Interviewer: How does a small helical binder grip a surface where aromatic side chains, charges and exposed strand backbone lie side by side? The target is an HTH LytTR-type domain-containing protein from Planococcaceae.

Target sequence: MEQLTASRFLTVRQEEDWKPLRLSAITHVESLHKKTWVYADGEAYSVSHPLKDLERRLPEDFVRIHRSFIVNLLAVERITRDLASNLVMVLVDGSELPVGQSYVAEVKRVLGM

Starting binder: MYEILRDMYEIFEDPSVRPRSFRSVLVRVVARRYGAEAGRRMEEEQKRDPRLRRLFFAAYREVAEELQ

Here is the predicted structure of the unmutated complex.
Amino acid sequence: MEQLTASRFLTVRQEEDWKPLRLSAITHVESLHKKTWVYADGEAYSVSHPLKDLERRLPEDFVRIHRSFIVNLLAVERITRDLASNLVMVLVDGSELPVGQSYVAEVKRVLGM
Amino acid sequence: MYEILRDMYEIFEDPSVRPRSFRSVLVRVVARRYGAEAGRRMEEEQKRDPRLRRLFFAAYREVAEELQ
Repeated sequence: MEQLTASRFLTVRQEEDWKPLRLSAITHVESLHKKTWVYADGEAYSVSHPLKDLERRLPEDFVRIHRSFIVNLLAVERITRDLASNLVMVLVDGSELPVGQSYVAEVKRVLGM
Repeated sequence: MYEILRDMYEIFEDPSVRPRSFRSVLVRVVARRYGAEAGRRMEEEQKRDPRLRRLFFAAYREVAEELQ
């Protein structure tokens, strides 16, 4: 019998409930004004964990690219440069996320750039 | 729409408020300000147009930046 590949989740508290978010549905995580937001399936979920906690809990496809962003590499459509020549991740959902200068070396290593 | 977004900012910034989705708070604030029918219409419109949440969130981001 072939073993099914288990779906992986990030389960978040939402009001009185727990909501299992499929990792494949998450495009990115953002710290915005002291709140952490998980973006999945076109929705934004506020969550109680800071970005650094989520960075440790999320698998290696999720990479910290900025002090304020973790990105799911599988959701990246392309990487480009802005007018100031800073790296920008363009995601499949149309989001454009800057790569922080102190993150460039790690991002390049992870993506073989 | 500024009043709605400011109400939402206050909700999300309140440490006693439990984590919740952006859409759910938008619906509740619209319902609170303009009545249950308006809230239901907002909820239905968000389901019909996936881009609506992104547009409201972009506006929210600007308001939150101003209010921080």

Designer: Every structure and change in binding here is computed, with no laboratory measurement behind it. Each variant is compared with the reference, the best design so far.

Interviewer: The binder's loop residue Arg20 rests against target Glu15 and hydrogen-bonds to Ser46 through its backbone. Would R20D leave binding unaffected?

Designer: No, predicted binding rises, and this becomes the reference. Asp20 keeps the Ser46 bonds, meets Gln14 and hydrogen-bonds to the Glu15 backbone. A short acid may suit this spot near target Arg13.

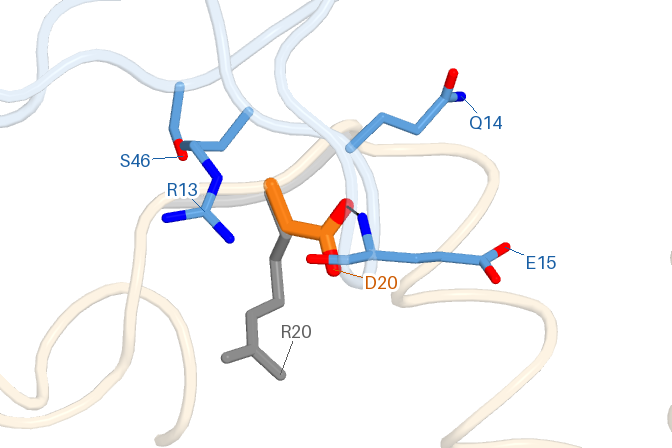
R20D beside target Arg13, Gln14, Glu15 and Ser46, with the old side chain gray, the new one orange and target residues blue. Dashes in these pictures mark polar contacts in a single prediction; some don't hold up in repeat predictions, and the text doesn't count them.

Interviewer: Next is R18P/P19D/R23E/F57E. Arg18 pairs with target Glu16, Pro19 grazes the Ser46 region, Arg23 bonds to Glu43, and Phe57 covers Leu32, Trp37, Tyr39 and Ala44. Gain, loss or neutral?

Designer: A large predicted loss, with no reliable docking. Putting a charge on that hydrophobic patch is a plausible cause, but the four substitutions cannot be separated.

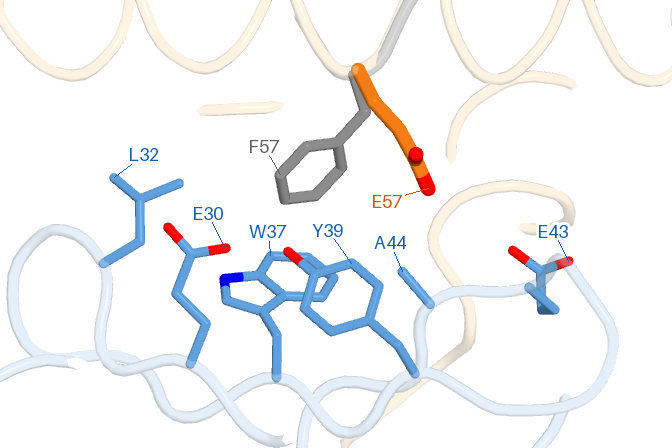
F57E overlaid on the reference pose, near target Leu32, Trp37, Tyr39 and Ala44.

Interviewer: Glu13 only brushes target His33 and Lys35, while Glu65 lies against His33 and bonds to it through the backbone. Would E13A/E65D outcompete the reference?

Designer: Plausibly yes, by the prediction, and both carry forward. Ala13 makes no lasting contact, while Asp65 adds a hydrogen bond to His33. That bond may help, though either substitution could be responsible.

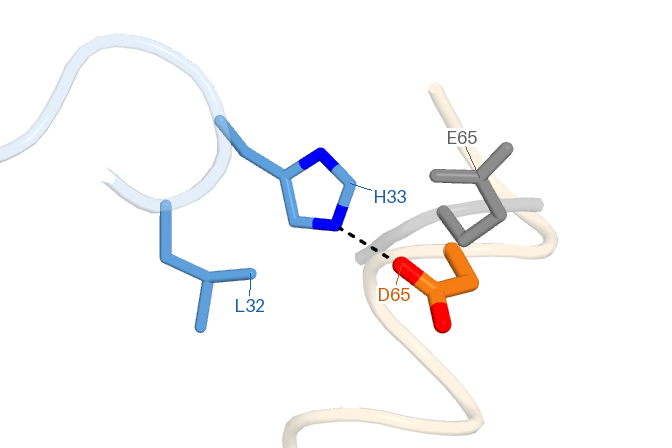
E65D beside target Leu32 and His33.

Interviewer: Phe22, in the second helix, leans on target Trp37 and shares a backbone hydrogen bond with Ala44. Is binding indifferent to F22M?

Designer: No, predicted binding falls sharply, and no dependable pose emerges. Flexible methionine may support this region less well than a rigid ring.

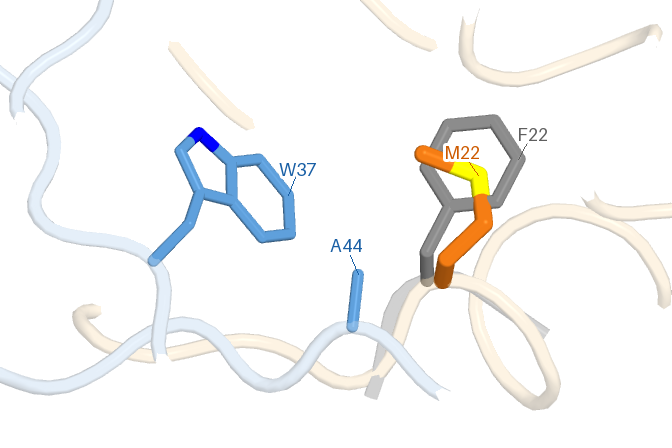
F22M overlaid on the reference pose, near target Trp37 and Ala44.

Interviewer: Phe57, in the fourth helix, spans target Leu32, Trp37, Tyr39 and Ala44. How would you label F57L?

Designer: A large computed loss. Leu57 reaches only Tyr39, and new hydrogen bonds from binder Arg18 and Arg61 do not compensate. Leucine seems too small to cover the patch.

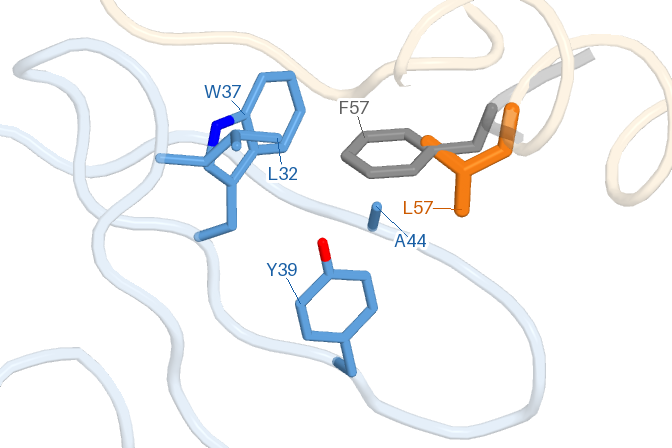
F57L among target Leu32, Trp37, Tyr39 and Ala44.

Interviewer: Arg18 sits by target Arg13 and pairs with Glu16, and Asp20 engages Gln14, Glu15 and Ser46. Would R18S/D20R beat the reference?

Designer: No, it is predicted to lose badly. The binder docks differently, with Ser18 making no stable contact and Arg20 pairing with target Asp93. Altering both loop residues may undo the original anchorage.

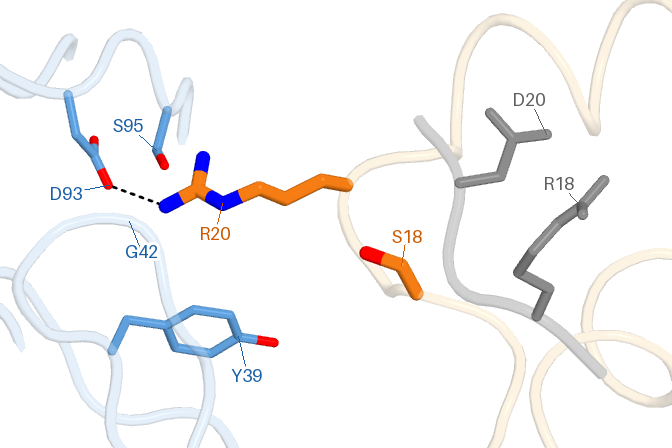
R18S/D20R with the designs superimposed, near target Tyr39, Gly42, Asp93 and Ser95.

Interviewer: Phe12, in the first helix, contacts target Trp37 and Ser46, and its backbone bonds to Lys35. Does F12L leave binding as it is?

Designer: No, modelled binding drops steeply. The pose changes, and Leu12 merely skims target His33. The ring probably helps seat the binder against Trp37.

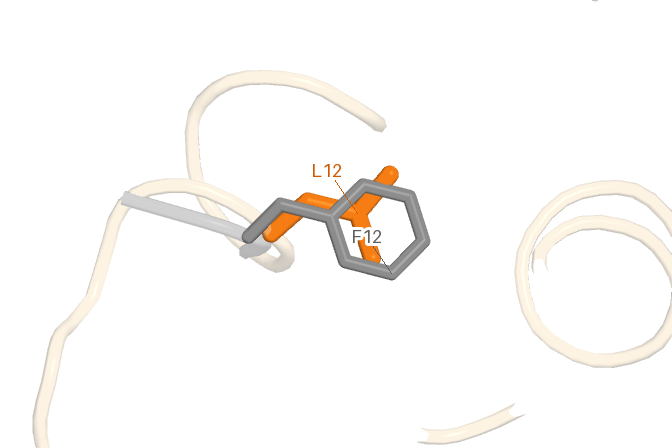
F12L with the designs superimposed and no target residue close enough to draw.

Interviewer: Back to Phe57, on its patch around target Trp37. Is F57Y a gain, a loss or neutral?

Designer: A large predicted loss. Tyr57 keeps Trp37 and hydrogen-bonds to Tyr39, but gives up Leu32 and Ala44, and binder Arg23 loses a salt bridge to target Glu43. Accommodating the hydroxyl may displace the ring, so aromaticity alone seems insufficient.

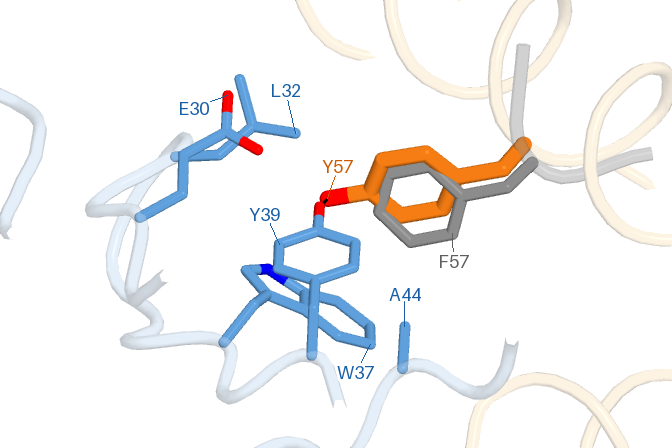
F57Y near target Glu30, Leu32, Trp37, Tyr39 and Ala44.

Interviewer: The loop's Pro19 touches only target Val47. Would P19D alone outcompete the reference?

Designer: Yes, it is expected to, and it becomes the reference. Asp19 forms a salt bridge with Lys35, hydrogen-bonds to Ser46 and Ser48, and contacts Arg13 and Val47. The carboxylate apparently satisfies polar groups that proline cannot, a benefit hidden in the earlier combination.

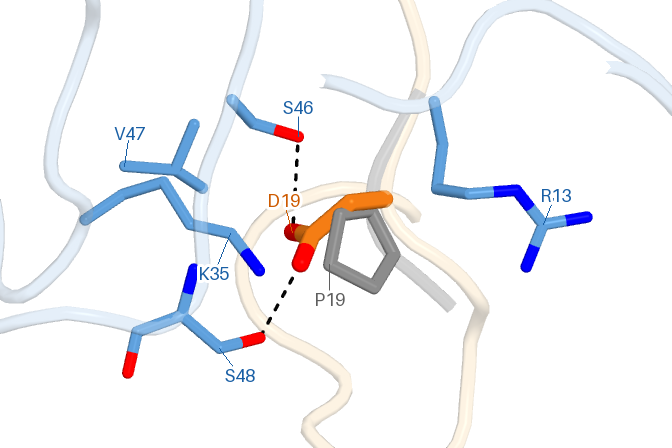
P19D among target Arg13, Lys35, Ser46, Val47 and Ser48.

Interviewer: Phe22 now touches target Trp37, with backbone bonds to Glu43 and Ala44. Is F22M neutral in this background?

Designer: No, predicted binding drops, though less severely than before. Met22 keeps those contacts and also touches Ala44, but binder Phe57 loses target Leu32. The improved loop may hold the pose despite poorer packing.

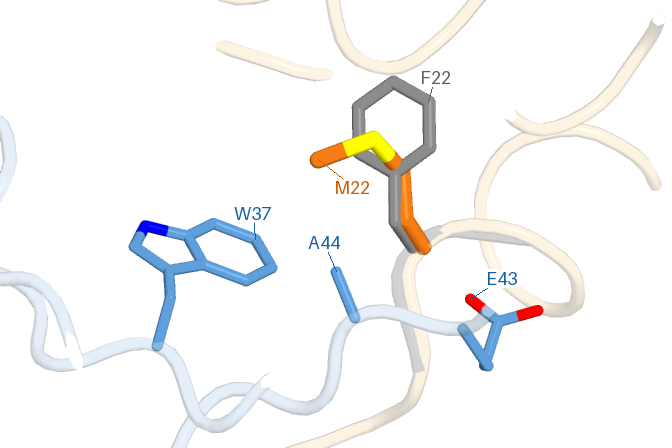
F22M near target Trp37, Glu43 and Ala44.

Interviewer: Asp19 links to target Lys35, Ser46 and Ser48. What label does D19E get?

Designer: A predicted loss. Glu19 still bonds to Ser48 but loses the Lys35 salt bridge and the Ser46 hydrogen bond. The extra methylene probably puts the charge out of position.

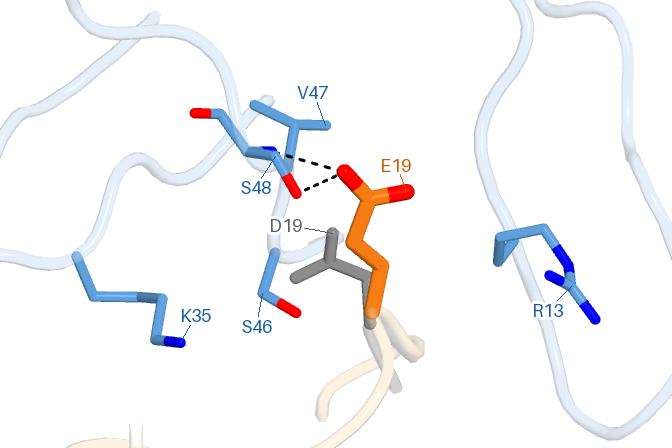
D19E among target Arg13, Lys35, Ser46, Val47 and Ser48.

Interviewer: Ala13 has no consistent partner on the target. Would A13M win against the reference?

Designer: The prediction says yes, so it is kept. Met13 just grazes target His33 and Lys35. It may add peripheral packing, but such faint contacts do not really explain the gain.

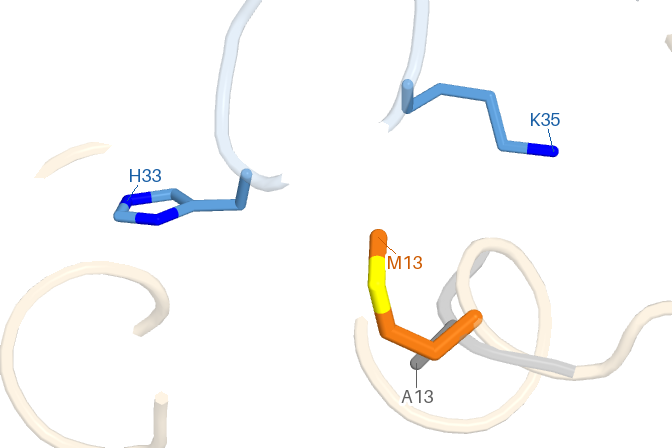
A13M beside target His33 and Lys35.

Interviewer: Asp19 still bonds to target Lys35 and both serines. Would the similarly shaped leucine of D19L leave binding unchanged?

Designer: No, computed binding falls far. Leu19 fits against Arg13, Ser46, Val47 and Ser48, but the salt bridge and hydrogen bonds vanish, and binder Asp20 loses a bond to Ser46. Shape apparently cannot replace polar chemistry here.

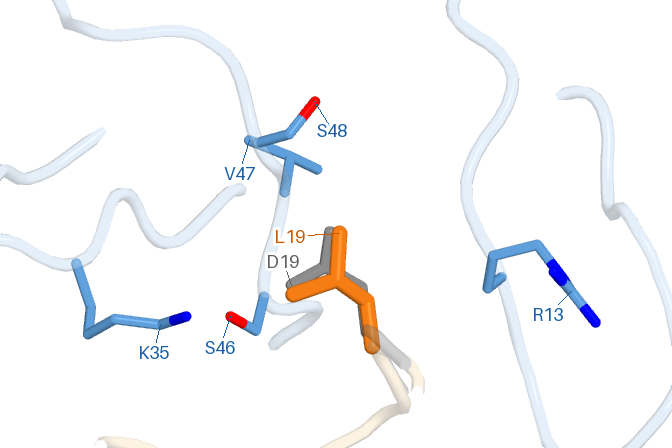
D19L among target Arg13, Lys35, Ser46, Val47 and Ser48.

Interviewer: Consider M8A/R18P/M42L/P50A. Met8, Met42 and Pro50 make no regular target contact, while Arg18 bonds to Glu15 and Glu16 but sits near the like-charged Arg13. Gain, loss or neutral?

Designer: A predicted gain, and all four carry forward. Of the new residues, only Ala50 even brushes the target, at Gly42. Binder Met13 settles against Lys35, and Arg53 bonds to the Asp41 backbone. Relieved repulsion, a stiffer loop or a steadier helix could contribute, but none is isolated.

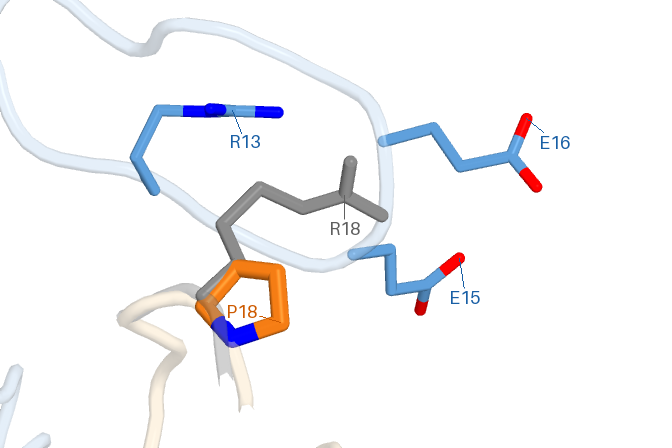
R18P near target Arg13, Glu15 and Glu16.

Interviewer: Now I11V/D20G/F22L/A50P. Ile11 has no fixed target partner, Asp20 engages Gln14, Glu15 and Ser46, Phe22 bonds to the Ala44 backbone, and Ala50 skims Gly42. Would it displace the reference?

Designer: No, it is expected to lose heavily. Gly20 and Leu22 keep the backbone bonds, but position 20 loses Gln14 and Glu15, and binder Asp19 loses a bond to Ser48. A looser loop is one possible cause among several.

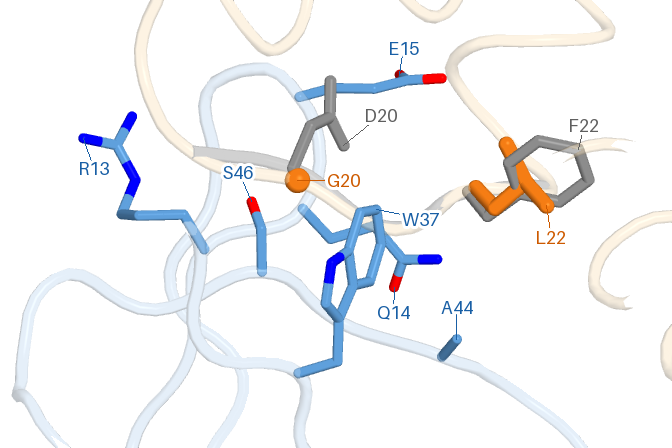
D20G and F22L near target Gln14, Glu15, Trp37, Ala44 and Ser46.

Interviewer: Phe12 meets target Lys35, Trp37 and Ser46, and Ser24 hydrogen-bonds to Glu15. Would F12P/S24A leave binding intact?

Designer: No, predicted binding collapses, without a trustworthy pose. Proline removes the ring and may distort the helix, while alanine removes a hydroxyl, so both could matter.

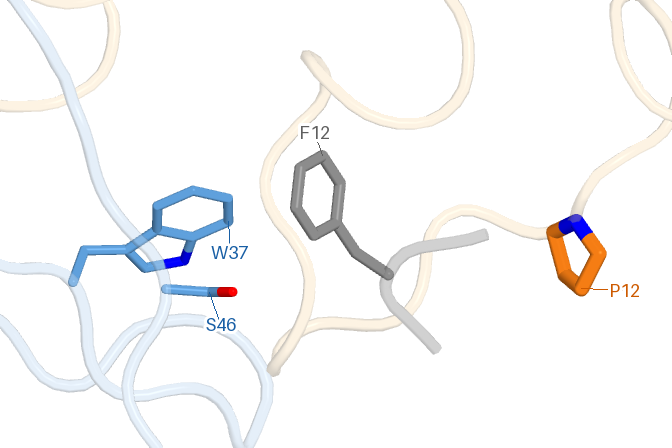
F12P overlaid on the reference pose, near target Trp37 and Ser46.

Interviewer: In the reference, Phe12 and Phe57 both contact target Trp37, Arg54 lies at the fringe of Gly42 and Asp93, and Gln68 bonds to His33. How would you label F12N/R54E/F57G/Q68R?

Designer: A large predicted loss, with no convincing placement. Removing both rings is the likeliest cause, given the single substitutions there, though the charge changes may contribute.

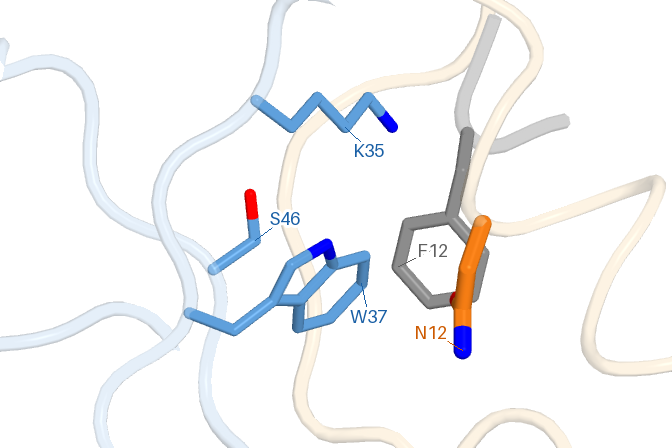
F12N near target Lys35, Trp37 and Ser46.

Interviewer: Which design comes out best overall?

Designer: The one combining M8A/E13M/R18P/P19D/R20D/M42L/P50A/E65D. It is predicted to bind far better than the start, with a confidently modelled interface.

Final binder: MYEILRDAYEIFMDPSVPDDSFRSVLVRVVARRYGAEAGRRLEEEQKRDARLRRLFFAAYREVADELQ

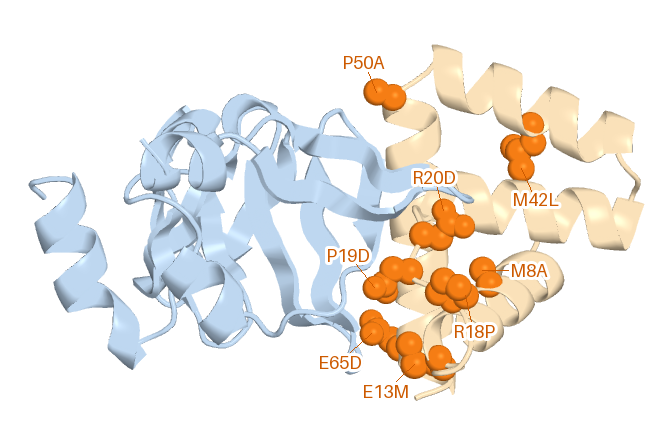
The final complex, with the target pale blue, the binder pale orange and side chains that differ from the start as orange spheres.

Interviewer: What does this target want from a binder?

Designer: The predictions favor phenylalanine at binder positions 12 and 57, packed around target Trp37, and at 22, whose backbone pairs with Ala44. In the loop, they favor aspartate at 19 for target Lys35, Ser46 and Ser48, and at 20 for Gln14 and the Glu15 backbone. Methionine at 13 is a useful addition beside target Lys35.

Other contacts in the best model are not tested singly. Binder Ser21 and Ser24 hydrogen-bond to target Gln14 and Glu15, Arg23 and Arg61 pair with Glu43 and Glu30, Arg53 bonds to the backbone of Asp41 and Gly42, and Asp65 and Gln68 bond to His33.

The predictions argue against leucine at 12 or 57, tyrosine at 57, methionine at 22, arginine at 20, and a longer or nonpolar side chain at 19. They favor closely fitted rings on the hydrophobic patch, with short acids in the loop beside it.